# Side-chain preferences of a nanobody against a HigA antitoxin

A methionine in a loop between helices marks this site on a HigA family addiction module antitoxin from Alphaproteobacteria. Its flexible, nonpolar side chain belongs to a mixed surface that also includes phenylalanines and glutamates.

The target sequence is: MTKRKPALVSEILIEEFMKPMELTQAALAAAMGVQRKHVNELCNDHRNVTAATALILSRVFGTSPDFWLNVQRRSELWEAMHDPKEQAASSAQNR

The starting binder is a nanobody (VHH): QWQLVESGGGLVQAGGSLRLSCTASGFTFTFNGMGWYRQTAGNEREWVAWIFLNGSAYYADSVKGRFTISRDNAKNTVYLQMNSLKPEDTAVYYCAAYELNESYGKLRRYWGQGTPVTVSS

Computed backbone of the complex, before any changes:
Amino acid sequence: MTKRKPALVSEILIEEFMKPMELTQAALAAAMGVQRKHVNELCNDHRNVTAATALILSRVFGTSPDFWLNVQRRSELWEAMHDPKEQAASSAQNR
Amino acid sequence: QWQLVESGGGLVQAGGSLRLSCTASGFTFTFNGMGWYRQTAGNEREWVAWIFLNGSAYYADSVKGRFTISRDNAKNTVYLQMNSLKPEDTAVYYCAAYELNESYGKLRRYWGQGTPVTVSS
Repeated sequence: MTKRKPALVSEILIEEFMKPMELTQAALAAAMGVQRKHVNELCNDHRNVTAATALILSRVFGTSPDFWLNVQRRSELWEAMHDPKEQAASSAQNR
Repeated sequence: QWQLVESGGGLVQAGGSLRLSCTASGFTFTFNGMGWYRQTAGNEREWVAWIFLNGSAYYADSVKGRFTISRDNAKNTVYLQMNSLKPEDTAVYYCAAYELNESYGKLRRYWGQGTPVTVSS
């Protein structure tokens, strides 16, 4: 293991946006124009970020359009690289 | 050199109104979000209102229906219209603004120096 696990979308959303801004899930859902369930699922890692959701978040928080998808992609890539099956494949690939 | 400068505070009788403004200067970007907090002596600073970049607003329960937040993104200015003021609204009101550092995935919070509001009975 040579790199720390990157933050999940849920971790960035909660720790870097919602907590510092004192935003509830209800408040974020209203700002996004989505149901509270949608936000709850994002906060609990029960929902992937789609392009549509990423654009909504980017407009609410003023991030670049691809910021949220990049957060998700980094986490997904890390999981794939540290899967035992992928670790075996990665070792063969580096030869 | 950045500044957040609040104005519009003062003394007002209960039932009255005040309009606060907060103007950011010295920044080269539009903030990700802006909002208002307030602090009474001996207590933690409490959130009052927040406005998102898309114009959506959210309020603390204690001020809903009485306070209205708005922003002018072109001027990096946020406003707080305070109506039906009560003595318990007496506090120093602080403007807050947030900028995302996307390289680190972290919000940076900027505070103004505060503007005092006193609501007499």

Residues are numbered sequentially along each chain, not by an antibody scheme. All structures and effects on binding are computed rather than measured, reflecting how a structure prediction model judges the interface. Each variant is made from the running best and compared with it, beginning with a starting design that has no reliably predicted position on the target.

## CDR2 at the Val60 and Leu23 surfaces

With Leu53→Tyr in CDR2, the binder is predicted to bind the target far more tightly. The complex now has a credible arrangement, in which Tyr53 lies against target Phe61 and Gly62 and forms a main-chain hydrogen bond with Val60. A flat ring may suit the backbone left exposed at a glycine. This variant becomes the running best.

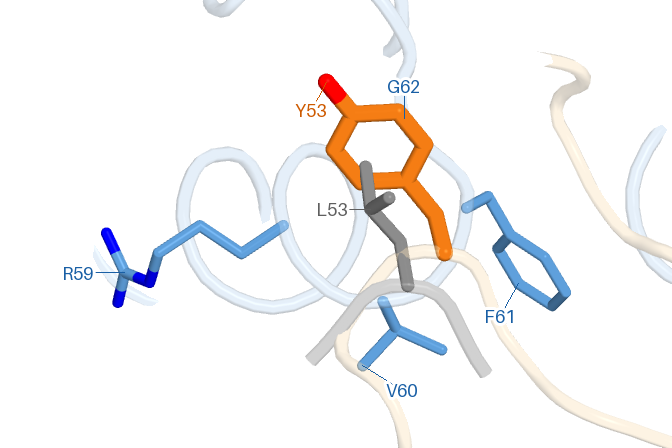
Leu53→Tyr beside target Val60, Phe61 and Gly62, with the old side chain gray, the new one orange and target residues blue. Throughout, dashed lines are the polar contacts of just the one model drawn; the text goes by what most predictions agree on, which may be fewer bonds.

The computed verdict on Tyr53→Ser with Tyr58→Pro is greatly reduced binding, and neither is kept. Ser53 retains the bond to target Val60 and adds one to the Gly62 backbone, but the ring's packing is gone. Pro58, also in CDR2, touches target Ala27 but loses Leu23. Either change could be responsible.

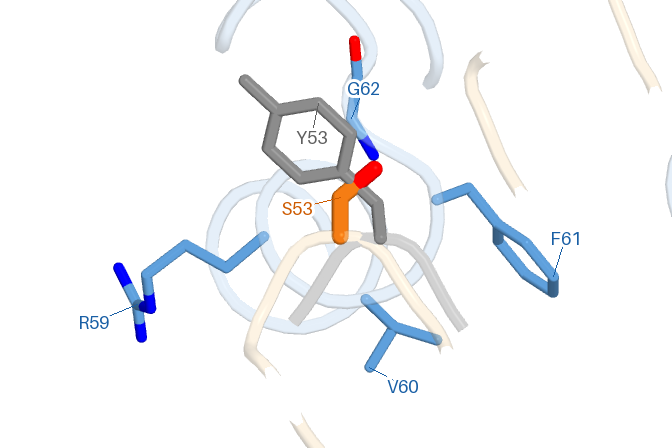
Tyr53→Ser beside target Val60, Phe61 and Gly62.

Versus the running best, the Tyr58→Lys variant is predicted to be a much weaker binder, so Tyr58 stays. Tyrosine covers target Leu23 and Ala27, whereas lysine meets only Ala27. A flexible, charged chain is probably poor cover for this nonpolar patch.

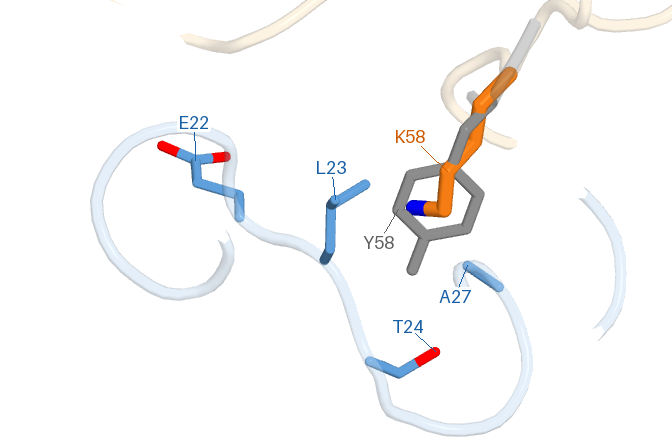
Tyr58→Lys near target Leu23 and Ala27.

## The CDR3 contacts and the Leu23 patch

Where Leu100→Ile is made in CDR3, modelled affinity is essentially preserved. The side chain keeps target Phe17 and Thr63 and exchanges Phe67 for Phe61, suggesting that this aromatic cluster accepts either branching pattern. The running best retains leucine.

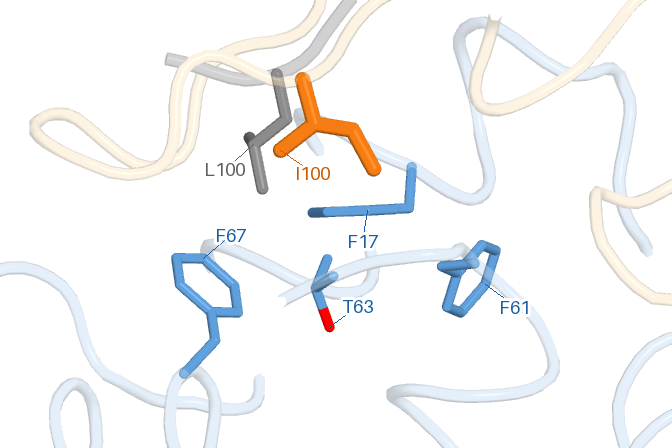
Leu100→Ile among target Phe17, Phe61, Thr63 and Phe67.

With Tyr58→Leu, the binder is expected to hold the target less tightly, and the change is dropped. Like lysine, leucine reaches target Ala27 but misses Leu23. Hydrophobicity alone therefore seems insufficient at this position.

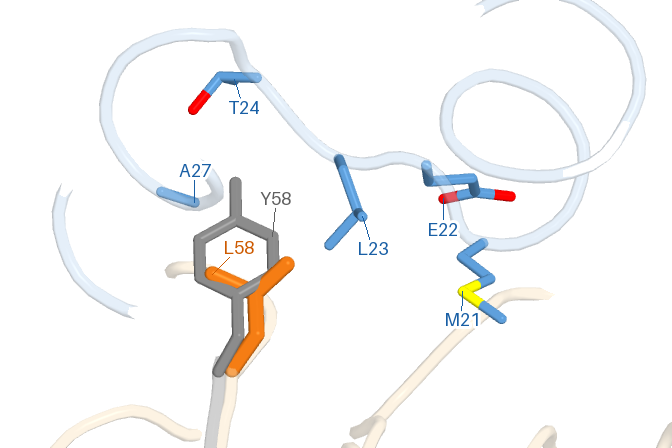
Tyr58→Leu near target Met21, Leu23 and Ala27.

For Leu107→Arg in CDR3, the predicted verdict is reduced binding. Arginine gains a salt bridge with target Glu16 and a hydrogen bond to the Glu15 backbone, but gives up contact with Phe17 and its own main-chain bond to Glu16. Binder Lys106 also loses its salt bridge with Glu16, so the added charge may simply displace an existing partner. The change is not carried forward.

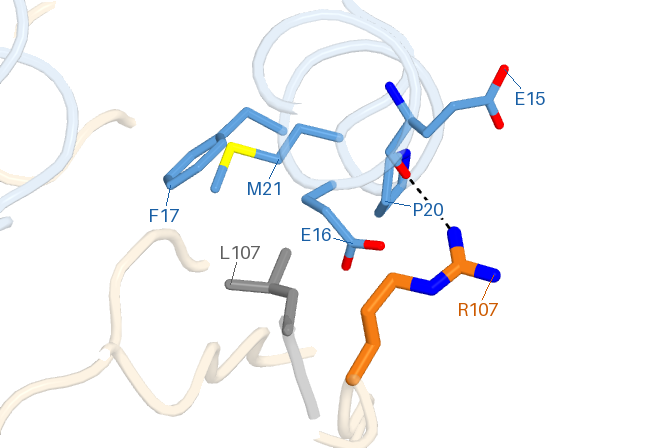
Leu107→Arg beside target Glu15, Glu16, Phe17 and Pro20.

Against the running best, the Glu102→His variant is modelled as a far weaker binder and is set aside. This CDR3 glutamate rests against target Thr63, Ser64 and Phe67, hydrogen bonding to both the backbone and side chain of Ser64. Histidine only grazes these residues, and binder Lys106 again loses its salt bridge. An imidazole ring probably cannot reproduce the carboxylate's hydrogen-bond geometry.

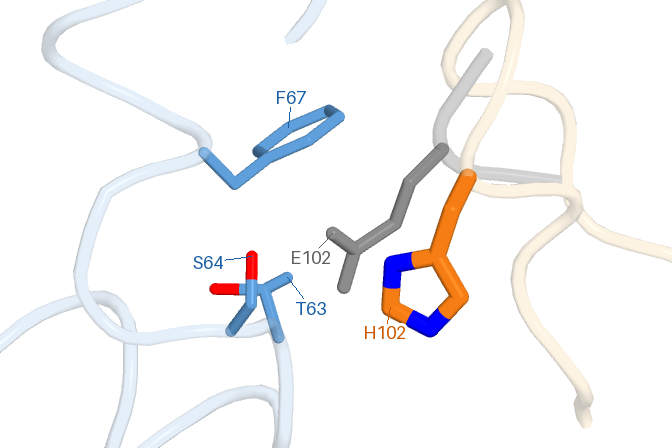
Glu102→His beside target Thr63, Ser64 and Phe67.

Where Asn54→Phe and Tyr58→Arg are made together, predicted affinity falls steeply, and both are discarded. Asn54 had lain against target Val60, and Tyr58 against Leu23 and Ala27. The variant cannot be placed reliably on the target, so there are no new contacts to explain the loss or divide it between the changes.

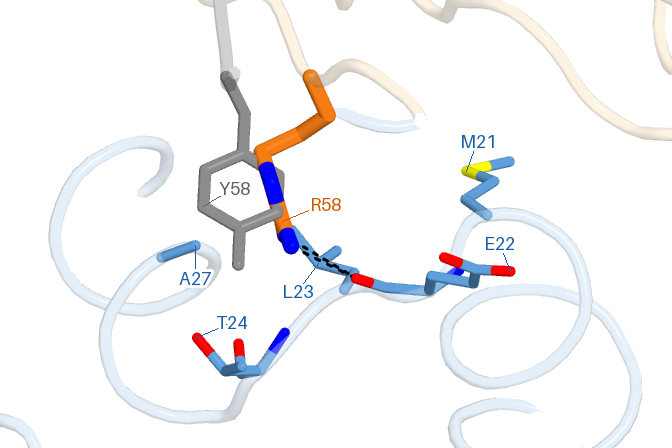
Tyr58→Arg with target Met21, Leu23 and Ala27.

With Leu107→Gly, the binder is predicted to bind more tightly, making this the running best. Glycine keeps the main-chain bond to target Glu16 while shedding leucine's packing against Glu16 and Phe17. Elsewhere, binder Tyr37 trades a hydrogen bond to the target Pro20 backbone for one to Glu22, binder Trp50 gains one to the Met21 backbone, and binder Asn32 loses one to Gly62. Removing bulk may let the neighbouring surface settle more favourably.

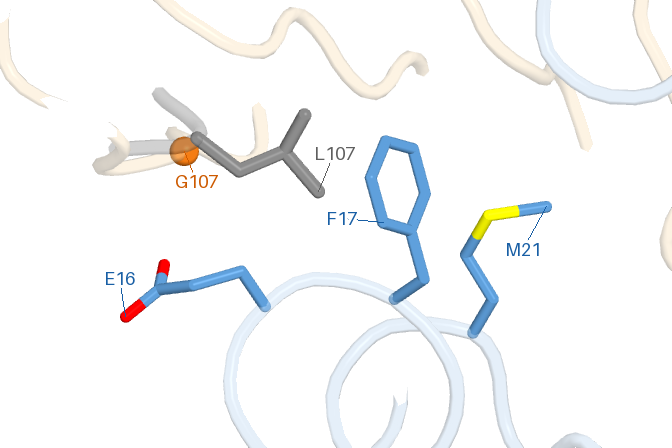
Leu107→Gly beside target Glu16, Phe17 and Met21.

## The Met21 loop and the Val60 backbone

The computed verdict on Phe52→Leu with Arg109→Lys is greatly improved binding, and both enter the running best. In CDR2, Leu52 keeps target Met21, Leu23 and Phe61 but releases Ala31 and Val60. In CDR3, Lys109 keeps the hydrogen bond to the target Pro20 backbone and now leans on that proline, while the salt bridge with Glu22 disappears. A better steric fit is possible, but the contacts do not readily explain the gain, and neither change can be credited alone.

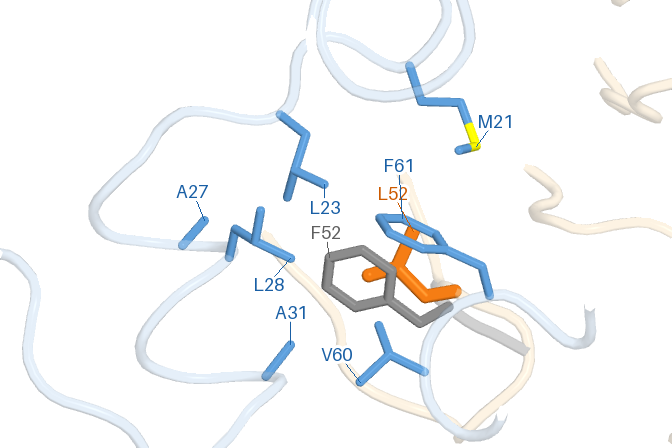
Phe52→Leu among target Met21, Leu23, Ala31, Val60 and Phe61.

Versus the running best, the Asn54→Gly variant is predicted to be about as good a binder. Glycine loses the packing against target Val60 but maintains the main-chain bond to it, although binder Tyr53 loses its own. The asparagine side chain seems to contribute little, but remains in the running best.

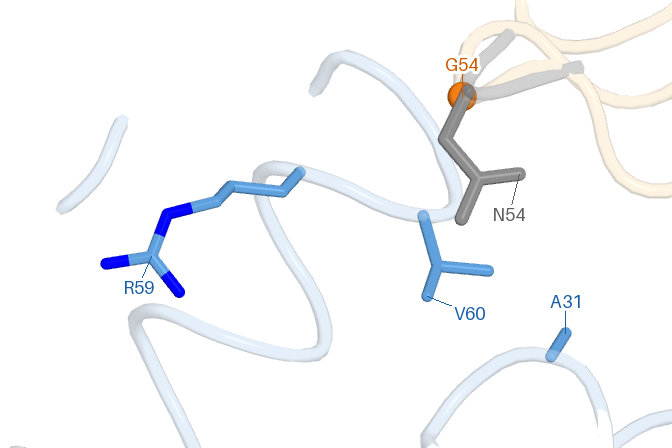
Asn54→Gly near target Ala31, Arg59 and Val60.

Where Tyr58→Ile is made, computed affinity is roughly preserved, and tyrosine stays. Isoleucine loses target Met21 and Ala27, and neither it nor binder Trp50 bonds to the Met21 backbone, but it still touches Leu23. Proline, lysine and leucine all lacked that contact, which suggests that Leu23 is the important partner. Those variants came from an earlier running best, however, so the comparison is imperfect.

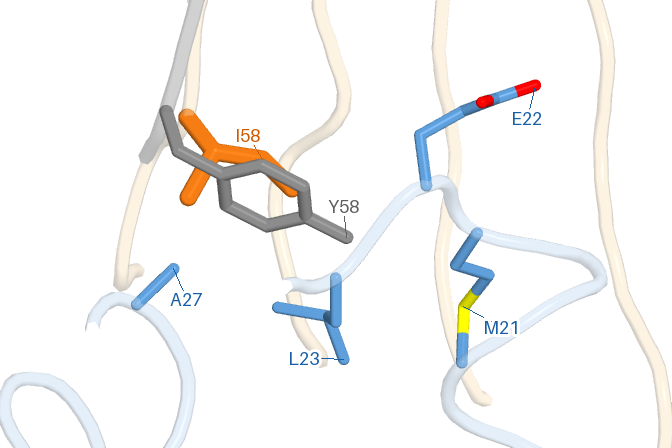
Tyr58→Ile near target Met21, Leu23 and Ala27.

With Trp50→Lys in CDR2, the binder is modelled as binding less tightly, so tryptophan is retained. Lysine forms a salt bridge with target Glu22 and still touches Met21, but loses the hydrogen bond to its backbone. Binder Leu52 also parts from Met21, and binder Lys109 from Pro20. The ion pair apparently cannot replace a broad ring that both packs and donates a hydrogen bond.

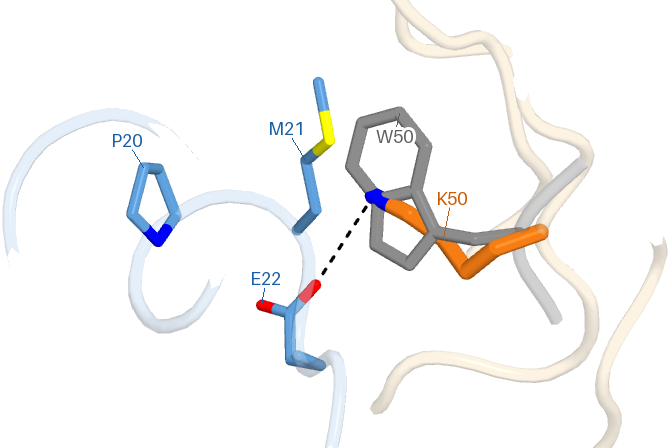
Trp50→Lys beside target Pro20, Met21 and Glu22.

The predicted verdict on Tyr53→Leu, a return to the starting residue, is reduced binding. Leucine still lies against target Phe61 and Gly62, yet binder residues 53 and 54 both lose their main-chain bonds to Val60. Tyrosine, which is kept, may position CDR2 for this pairing, part of which survived the tolerated Asn54→Gly change.

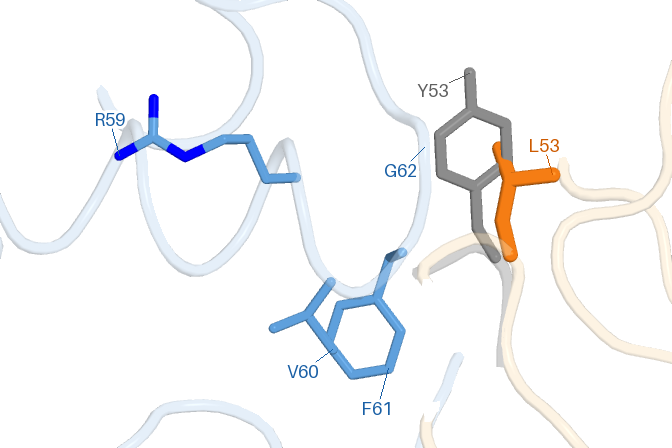
Tyr53→Leu beside target Val60, Phe61 and Gly62.

## The surface from Glu16 to Met21

Compared with the running best, the Gly33→Ala variant is expected to bind about equally well. The added CDR1 methyl group packs against target Met21, which glycine only brushes, while binder Leu52 loses its contact there. One contact may merely replace another, and Gly33 stays.

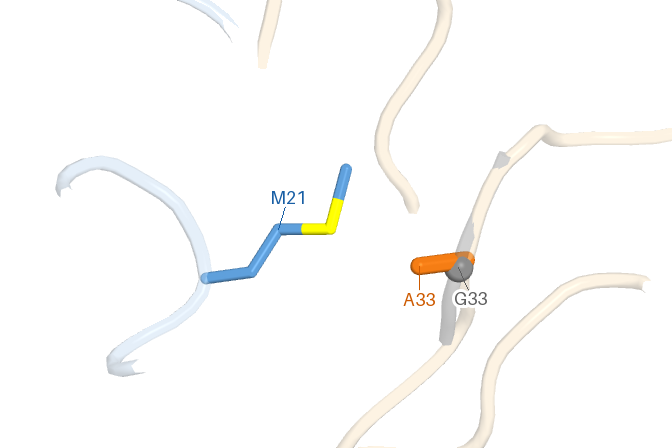
Gly33→Ala beside target Met21.

Where Leu100→Met is made, predicted affinity holds about level, and leucine is again retained. Methionine keeps target Glu16 and Phe17 but loses Phe67. As with isoleucine, a nonpolar side chain that reaches Phe17 appears sufficient.

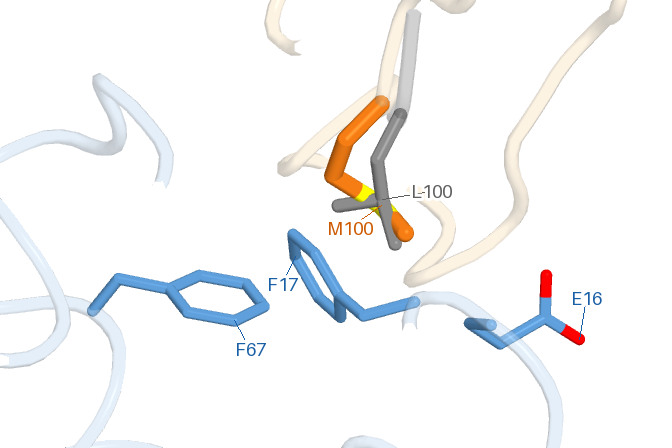
Leu100→Met near target Glu16, Phe17 and Phe67.

With Leu52→Asn and Lys106→Tyr, the binder is predicted to bind far less tightly, and neither is kept. No dependable model of the complex emerges. Leu52 had sat among target Met21, Leu23 and Phe61, and Lys106 had paired with Glu16. Burying a polar amide among nonpolar groups is plausibly costly, but its effect cannot be separated from that of the tyrosine.

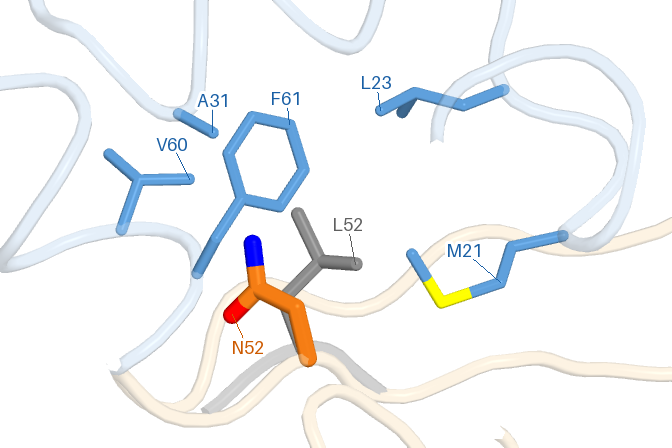
Leu52→Asn, with the variant laid onto the earlier design's pose, among target Met21, Leu23 and Phe61.

The modelled verdict on Tyr98→Ile in CDR3 is essentially unchanged binding, so Tyr98 remains. Isoleucine touches only target Met21, forfeiting contact with Pro20 and hydrogen bonds to the side chain and backbone of Glu16. Those bonds may be worth little in competition with water, or a new bond from binder Tyr37 to the Pro20 backbone may compensate.

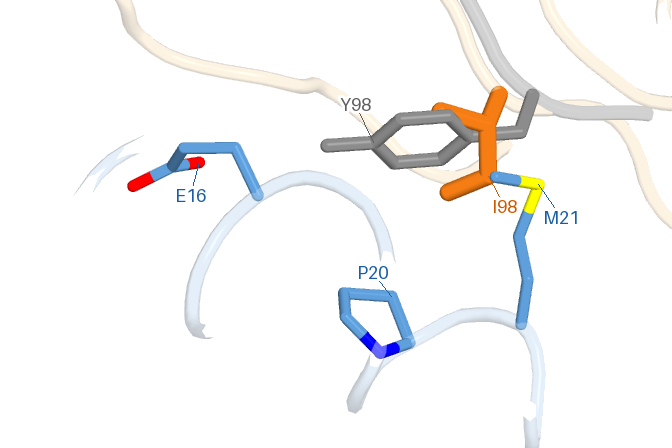
Tyr98→Ile near target Glu16, Pro20 and Met21.

Versus the running best, the Lys106→Arg variant is computed to be a comparable binder and is not adopted. Arginine scarcely reaches target Glu16, where lysine makes a salt bridge. That bridge therefore seems dispensable, and its loss alone is unlikely to explain the results for Leu107→Arg and Glu102→His.

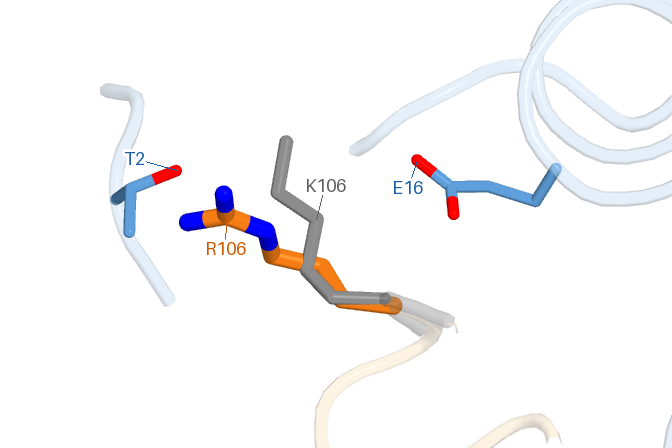
Lys106→Arg near target Thr2 and Glu16.

## The interface as a whole

The best design overall carries Phe52→Leu, Leu53→Tyr, Leu107→Gly and Arg109→Lys. It has a confidently modelled interface and is predicted to bind far better than the starting design.

Its sequence is: QWQLVESGGGLVQAGGSLRLSCTASGFTFTFNGMGWYRQTAGNEREWVAWILYNGSAYYADSVKGRFTISRDNAKNTVYLQMNSLKPEDTAVYYCAAYELNESYGKGRKYWGQGTPVTVSS

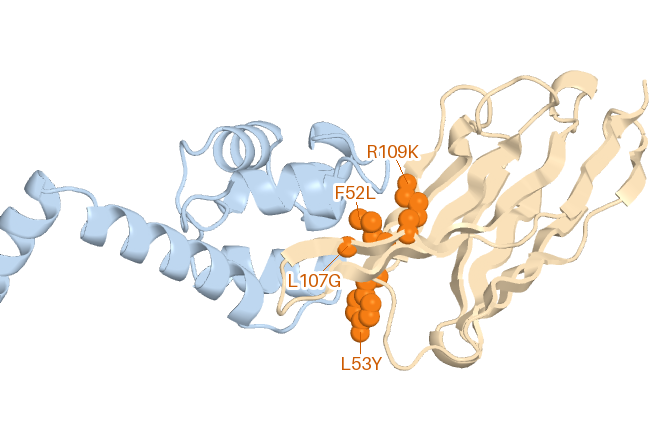
The final complex, with the target pale blue, the binder pale orange and side chains that differ from the start as orange spheres.

The predictions favour a binder that covers the nonpolar surface around target Met21, Leu23 and Phe61 while hydrogen bonding to nearby backbone. In CDR2, this means tryptophan at 50, leucine at 52 (favoured together with Lys109), tyrosine at 53 with main-chain pairing to target Val60, and a residue at 58 that reaches target Leu23, such as tyrosine or isoleucine. In CDR3, they favour glutamate at 102 facing target Ser64, a medium-sized nonpolar residue at 100, and glycine at 107. Binder positions 33, 54, 98 and 106 tolerate the single changes tried.

They disfavour lysine at 50 or 58, leucine at 53 or 58, histidine at 102 and arginine at 107, as well as the pairs Ser53 with Pro58, Phe54 with Arg58, and Asn52 with Tyr106. Although target Glu16 and Glu22 offer partners for positive charge, new salt bridges are not predicted to repay the packing and backbone hydrogen bonds they displace.